Scientist: This site on elongation factor 1-beta, from the TACK group of archaea, mixes acidic side chains with hydrophobic patches and an arginine. How does an antibody cover such a surface without stranding charges away from water?

The target sequence is: MSKVAVLLRVLPDDAETKPEELYKKIAAALPEKYQVAQYQAEPIAFGLEALRMVILMPEETEGGTEELETIIQSVQGVSQVDVLNVTRFSG

The starting Fv is: VH: QVQLVQSGAEVKKPGASVKVSCKAFGYNFLYYKIHWVRQAPGQGLEWVGWIIPLNGVTRYAQKFQGRVTMTRDTSISTAYMELSRLRSDDTAVYYCARERRKRYGGLDSWGQGTMVTVSS VL: DIQMTQSPSSVSASVGDRVTIACQASQYIEYGLNWYQQRPGKAPQLLIYAADILESGVPSRFSGSGSGTDFTLTINSLQPEDFATYYCQQSFSNLLTFGGGTKLEIK

Colleague: The structures are model-generated, and every binding effect is predicted from them, not measured. Numbering runs sequentially along each chain. At the start, the heavy chain lies mainly against the target's helix from Glu66 to Ser74, while the light chain meets neighboring strands and loops. This design is the current lead.

Scientist: Would valine in place of heavy-chain Leu30 make predicted binding worse or better?

Colleague: Neither, so the lead stays. Both side chains only graze target Thr70. Heavy-chain Tyr104 gains a backbone hydrogen bond to target Gln80, without evident benefit.

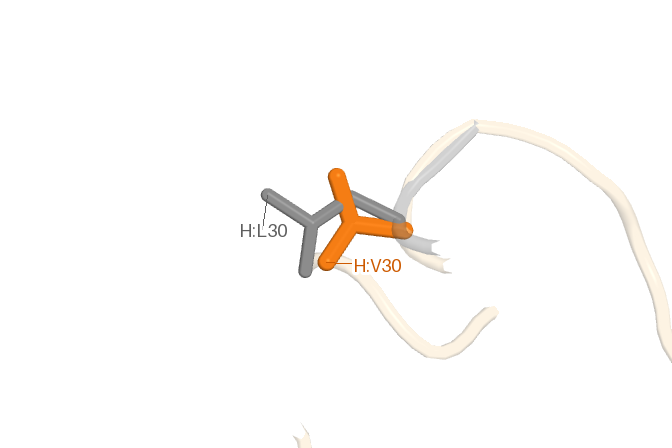
Valine (orange) in place of heavy-chain Leu30 (gray), with no target residue, blue in other close-ups, near enough to draw. Only one of the repeated predictions is pictured each time, with dashes for its possible hydrogen bonds; the description keeps to bonds found in a majority of the models.

Scientist: Is glutamate in place of heavy-chain Arg101 an upgrade or a downgrade?

Colleague: A large predicted downgrade. The arginine lies against target Glu66, forms a salt bridge with Glu69 and hydrogen-bonds to Thr70. The mutant cannot be placed reliably, plausibly because those glutamates repel another acid.

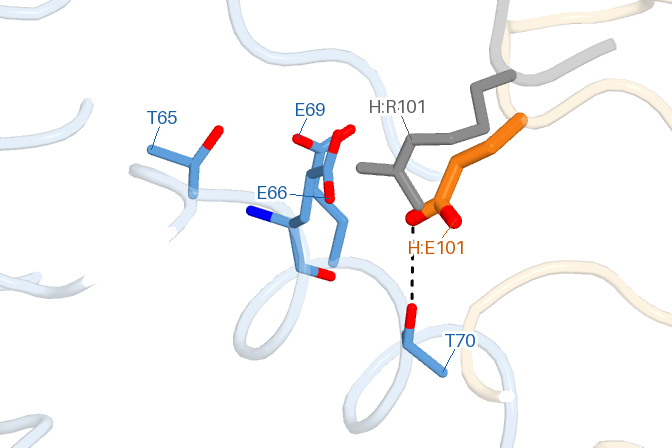
Glutamate in place of heavy-chain Arg101, with target Glu66, Glu69 and Thr70.

Scientist: Does arginine in place of heavy-chain Leu54 give a stronger or weaker binder?

Colleague: A weaker one, as modelled. Arginine keeps leucine's contact with target Thr70 and adds a salt bridge to Glu66, but heavy-chain Tyr31 loses its packing against target Glu67 and Thr70. Disturbing that neighbor may cost more than the bridge repays.

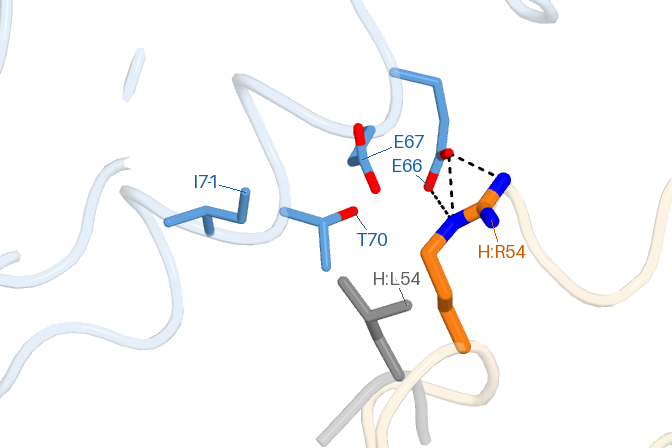
Arginine in place of heavy-chain Leu54, with target Glu66, Glu67 and Thr70.

Scientist: Would aspartate in place of heavy-chain Arg103 make binding worse or better?

Colleague: Better, by prediction, and this becomes the current lead. Arginine forms a salt bridge with target Asp82 but sits near target Arg9. Aspartate only brushes Asp82, and light-chain Phe92 gains contact with target Leu11. Relieving repulsion between the arginines probably outweighs the lost bridge.

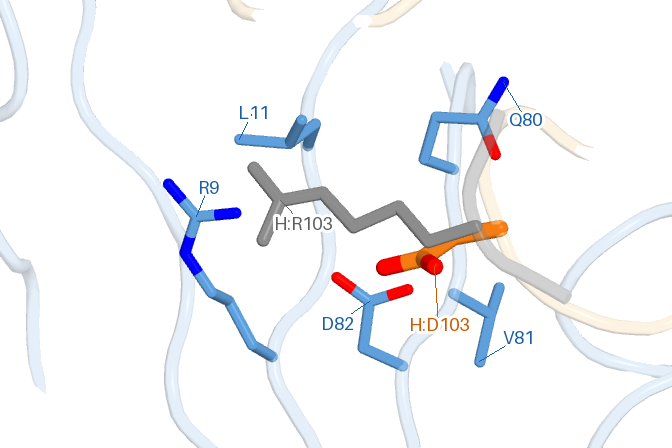
Aspartate in place of heavy-chain Arg103, with target Arg9, Leu11 and Asp82.

Scientist: Take asparagine in place of heavy-chain Tyr31, with tryptophan in place of light-chain Glu30. Upgrade or downgrade?

Colleague: A large computed downgrade, with no dependable pose. The mutant gives up both a ring resting on the target helix and a charge paired with target Arg9, so the blame cannot be divided.

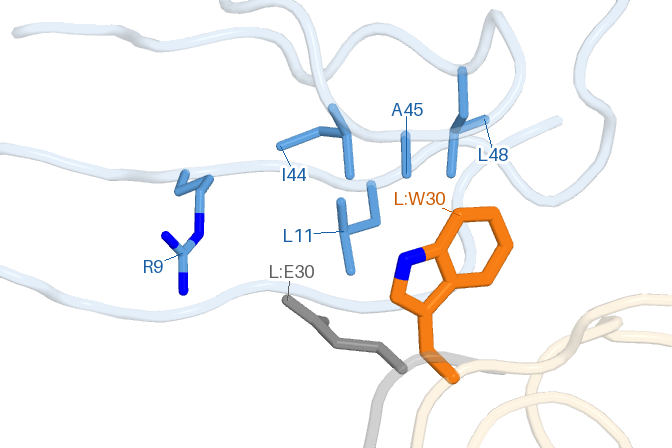
Tryptophan in place of light-chain Glu30, with target Arg9, Leu11 and Ile44.

Scientist: Is binding stronger or weaker with leucine in place of heavy-chain Asn55 and glycine in place of heavy-chain Asp103?

Colleague: It is predicted to be about equivalent, so the pair is not kept. Leucine cannot make asparagine's hydrogen bond to target Ser74, and glycine, like aspartate, hardly meets the target. The changes could each be neutral, or could cancel.

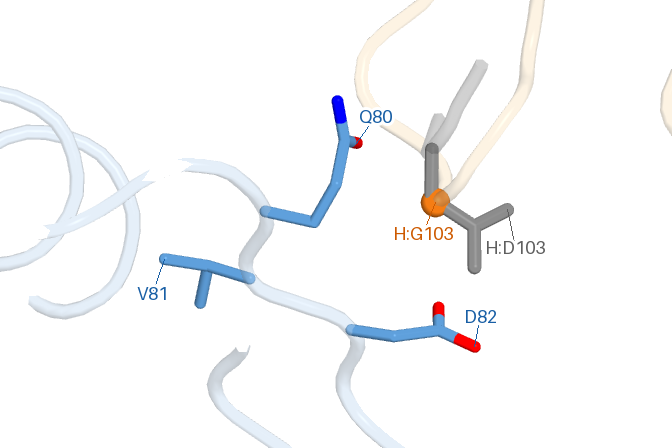
Glycine in place of heavy-chain Asp103, with target Gln80, Val81 and Asp82.

Scientist: Would serine in place of heavy-chain Tyr31 be worse or better?

Colleague: Far worse in the prediction, and the mutant's placement is uncertain. Tyrosine spreads across target Glu66, Glu67 and Thr70. Serine keeps a hydroxyl but lacks the ring, suggesting that the broad packing surface is what matters.

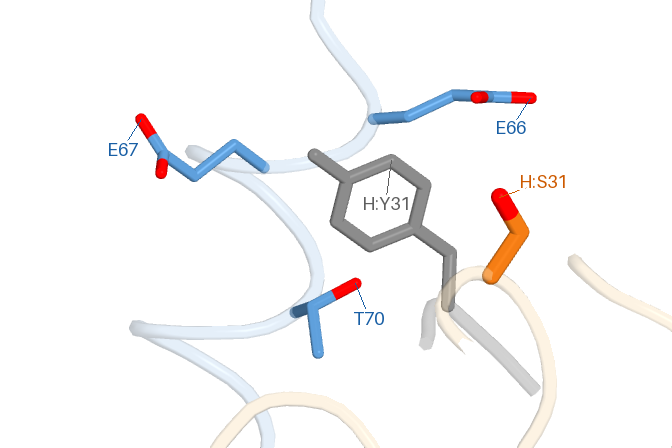
Serine in place of heavy-chain Tyr31, laid onto the earlier design's pose, with target Glu66, Glu67 and Thr70.

Scientist: Is arginine in place of light-chain Ser93 an upgrade or a downgrade?

Colleague: A predicted upgrade, and it carries forward. Serine scarcely reaches target Ser79, whereas arginine lies against target Asp13 and hydrogen-bonds to its backbone. Light-chain Asn94 also engages that aspartate more fully. A long, positive donor seems to suit this acidic loop.

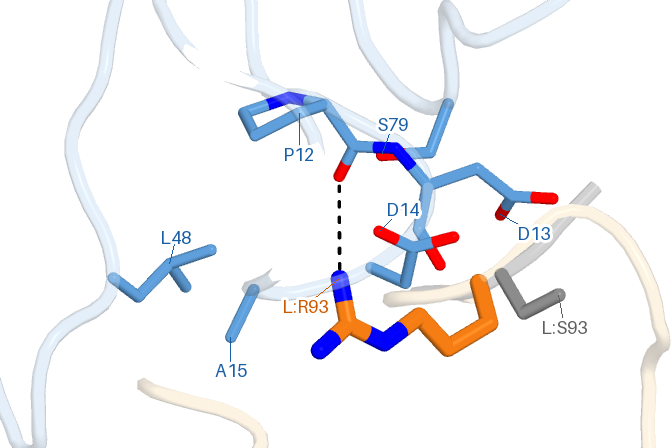
Arginine in place of light-chain Ser93, with target Asp13, Asp14 and Ser79.

Scientist: On this lead, does valine in place of heavy-chain Leu30 strengthen or weaken binding?

Colleague: Neither, as computed. Both residues again sit at the fringe of target Thr70, and leucine stays.

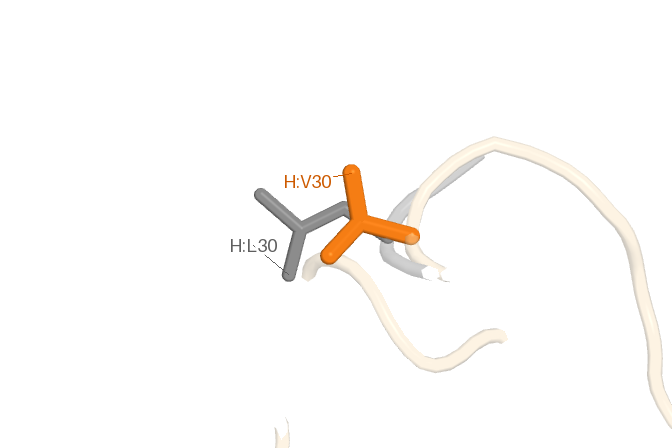
Valine in place of heavy-chain Leu30, with no target residue near enough to draw.

Scientist: Would tyrosine in place of heavy-chain Arg101, with histidine in place of light-chain Phe92, be worse or better?

Colleague: Far worse, by prediction. Tyrosine hydrogen-bonds to target Glu69 but lacks arginine's charge, although heavy-chain Lys102 takes up the salt bridge. Histidine loses phenylalanine's packing against target Leu11 and Leu48 and its backbone bond to Ser79. Neighboring light-chain contacts go too. Either change could be responsible.

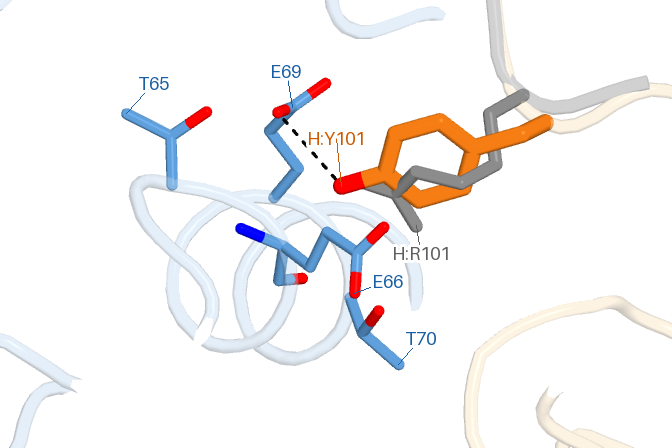
Tyrosine in place of heavy-chain Arg101, with target Glu66, Glu69 and Thr70.

Scientist: Is glycine in place of heavy-chain Asp103, with tryptophan in place of light-chain Leu96, an upgrade or a downgrade?

Colleague: A modelled upgrade, and both join the current lead. Glycine only skims the target, and neither leucine nor tryptophan touches it steadily. However, heavy-chain Tyr104 gains a backbone hydrogen bond to target Gln80, and light-chain Arg93 reaches target Asp14. The loops may settle differently, but neither change can be credited alone.

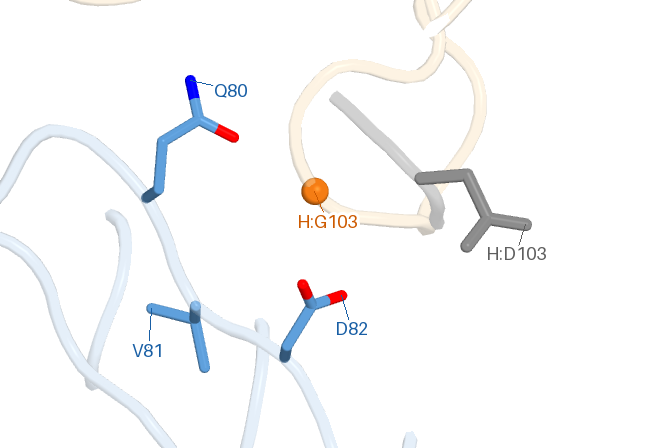
Glycine in place of heavy-chain Asp103, with target Gln80, Val81 and Asp82.

Scientist: Does proline in place of light-chain Tyr31 give a stronger or weaker binder?

Colleague: A weaker one is predicted. Neither residue holds a lasting target contact, yet the light chain loses its salt bridge to target Arg9 and packing against target Ile44 and Leu11. Proline's constrained backbone may distort the loop.

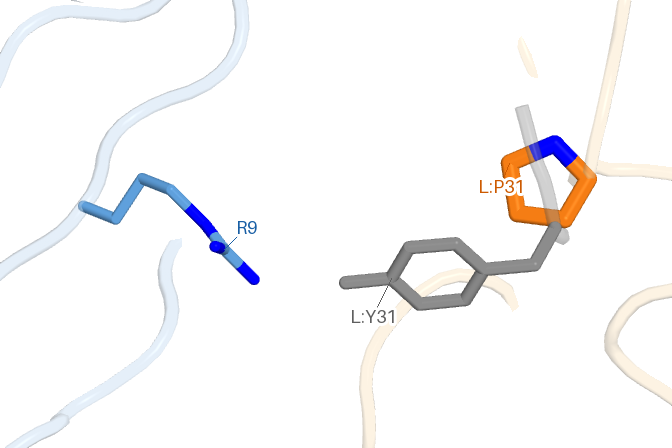
Proline in place of light-chain Tyr31, with target Arg9.

Scientist: Would lysine in place of light-chain Arg93 make predicted binding worse or better?

Colleague: Neither, so arginine stays. Lysine keeps the packing and backbone bond at target Asp13, though it lets go of Pro12 and Asp14. Heavy-chain Lys102 also gains a salt bridge to target Asp82. Either long, positive side chain appears to serve.

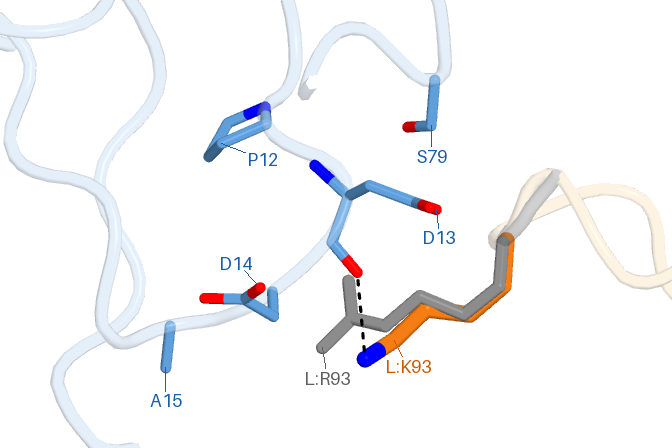
Lysine in place of light-chain Arg93, with target Pro12, Asp13 and Asp14.

Scientist: Take valine in place of heavy-chain Leu54, with tryptophan in place of light-chain Phe92. Upgrade or downgrade?

Colleague: A large predicted downgrade. The shorter valine hardly reaches target Thr70, while tryptophan keeps target Leu11 and Ser79 but loses Leu48. Heavy-chain Tyr104 trades its bond to target Gln80 for one to Arg9. A poorer fit at either changed position could explain it.

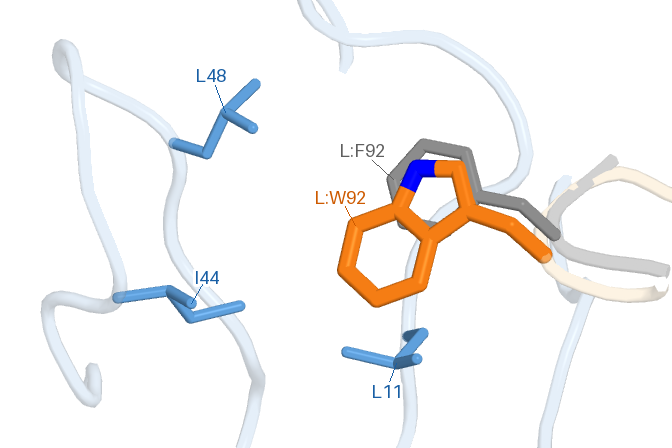
Tryptophan in place of light-chain Phe92, with target Leu11, Ile44 and Leu48.

Scientist: Is binding stronger or weaker with phenylalanine in place of light-chain Tyr31?

Colleague: About equivalent, as modelled, and tyrosine stays. Neither ring contacts the target steadily, so the hydroxyl looks dispensable. Proline's penalty more likely comes from its backbone or the missing aromatic ring.

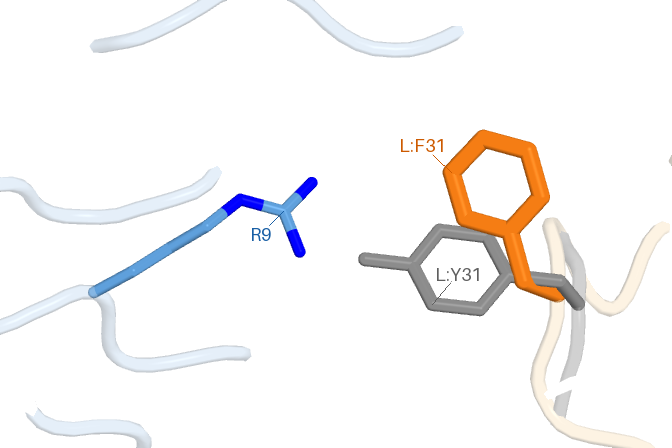
Phenylalanine in place of light-chain Tyr31, with target Arg9.

Scientist: Would glycine in place of light-chain Glu30 be worse or better?

Colleague: Worse, as computed. The salt bridge to target Arg9 disappears, heavy-chain Tyr104 loses target Leu11 and its bond to Gln80, and light-chain Tyr28 loses target Ile44. The charge pair may steady this region, and glycine may also loosen the loop.

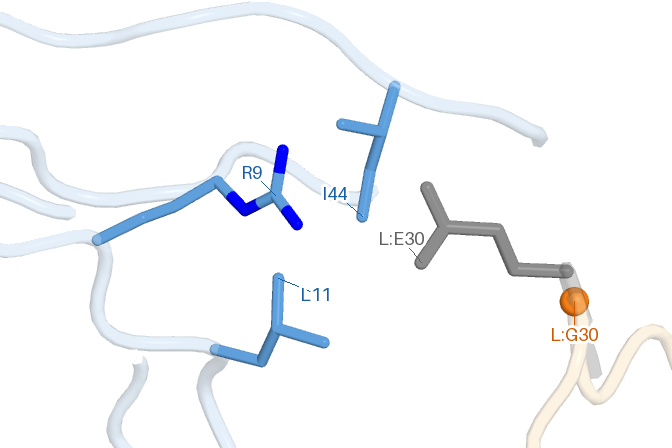
Glycine in place of light-chain Glu30, with target Arg9, Leu11 and Ile44.

Scientist: Is tyrosine in place of light-chain Arg93 an upgrade or a downgrade?

Colleague: A predicted downgrade. Tyrosine still rests against target Asp13, but loses the hydrogen bonds to the backbone of Pro12 and Asp13, and the contact with Asp14. Bulk apparently cannot replace a flexible, positive donor.

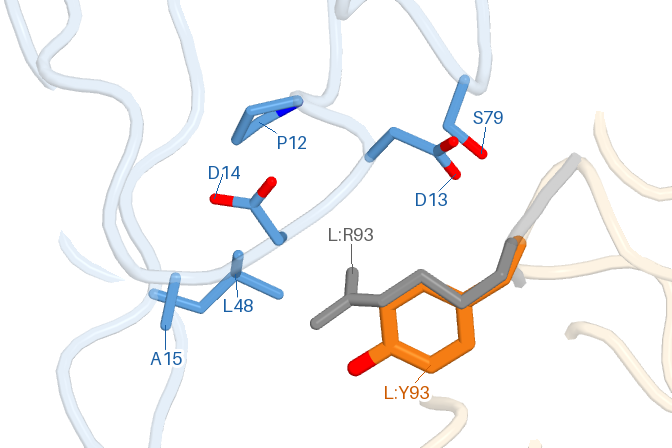
Tyrosine in place of light-chain Arg93, with target Pro12, Asp13 and Asp14.

Scientist: Which design comes out best overall?

Colleague: The one with glycine in place of heavy-chain Arg103, arginine in place of light-chain Ser93 and tryptophan in place of light-chain Leu96. It is predicted to bind far better than the start, with a confidently modelled interface.

Its sequence is: VH: QVQLVQSGAEVKKPGASVKVSCKAFGYNFLYYKIHWVRQAPGQGLEWVGWIIPLNGVTRYAQKFQGRVTMTRDTSISTAYMELSRLRSDDTAVYYCARERRKGYGGLDSWGQGTMVTVSS VL: DIQMTQSPSSVSASVGDRVTIACQASQYIEYGLNWYQQRPGKAPQLLIYAADILESGVPSRFSGSGSGTDFTLTINSLQPEDFATYYCQQSFRNLWTFGGGTKLEIK

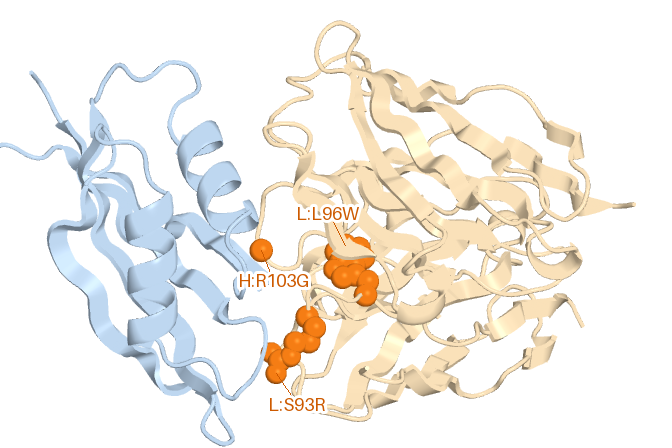
The final complex, with the target pale blue, the binder pale orange and side chains that differ from the start as orange spheres.

Scientist: So what does this target want from a binder?

Colleague: On the acidic helix, the predictions favor a broad aromatic ring at heavy-chain 31 and arginine at heavy-chain 101, with leucine at heavy-chain 54. On the light chain, they favor an acid at 30 for target Arg9 and a long, positive donor at 93 for the target's Asp13 loop. Light-chain Phe92 appears to suit target Leu11 and Leu48, although that evidence comes from paired changes, as does the case for heavy-chain Gly103 and light-chain Trp96.

They disfavor arginine at heavy-chain 103 beside target Arg9, an acid facing the helix's glutamates, proline at light-chain 31, and a new salt bridge that comes at the expense of a neighbor's packing.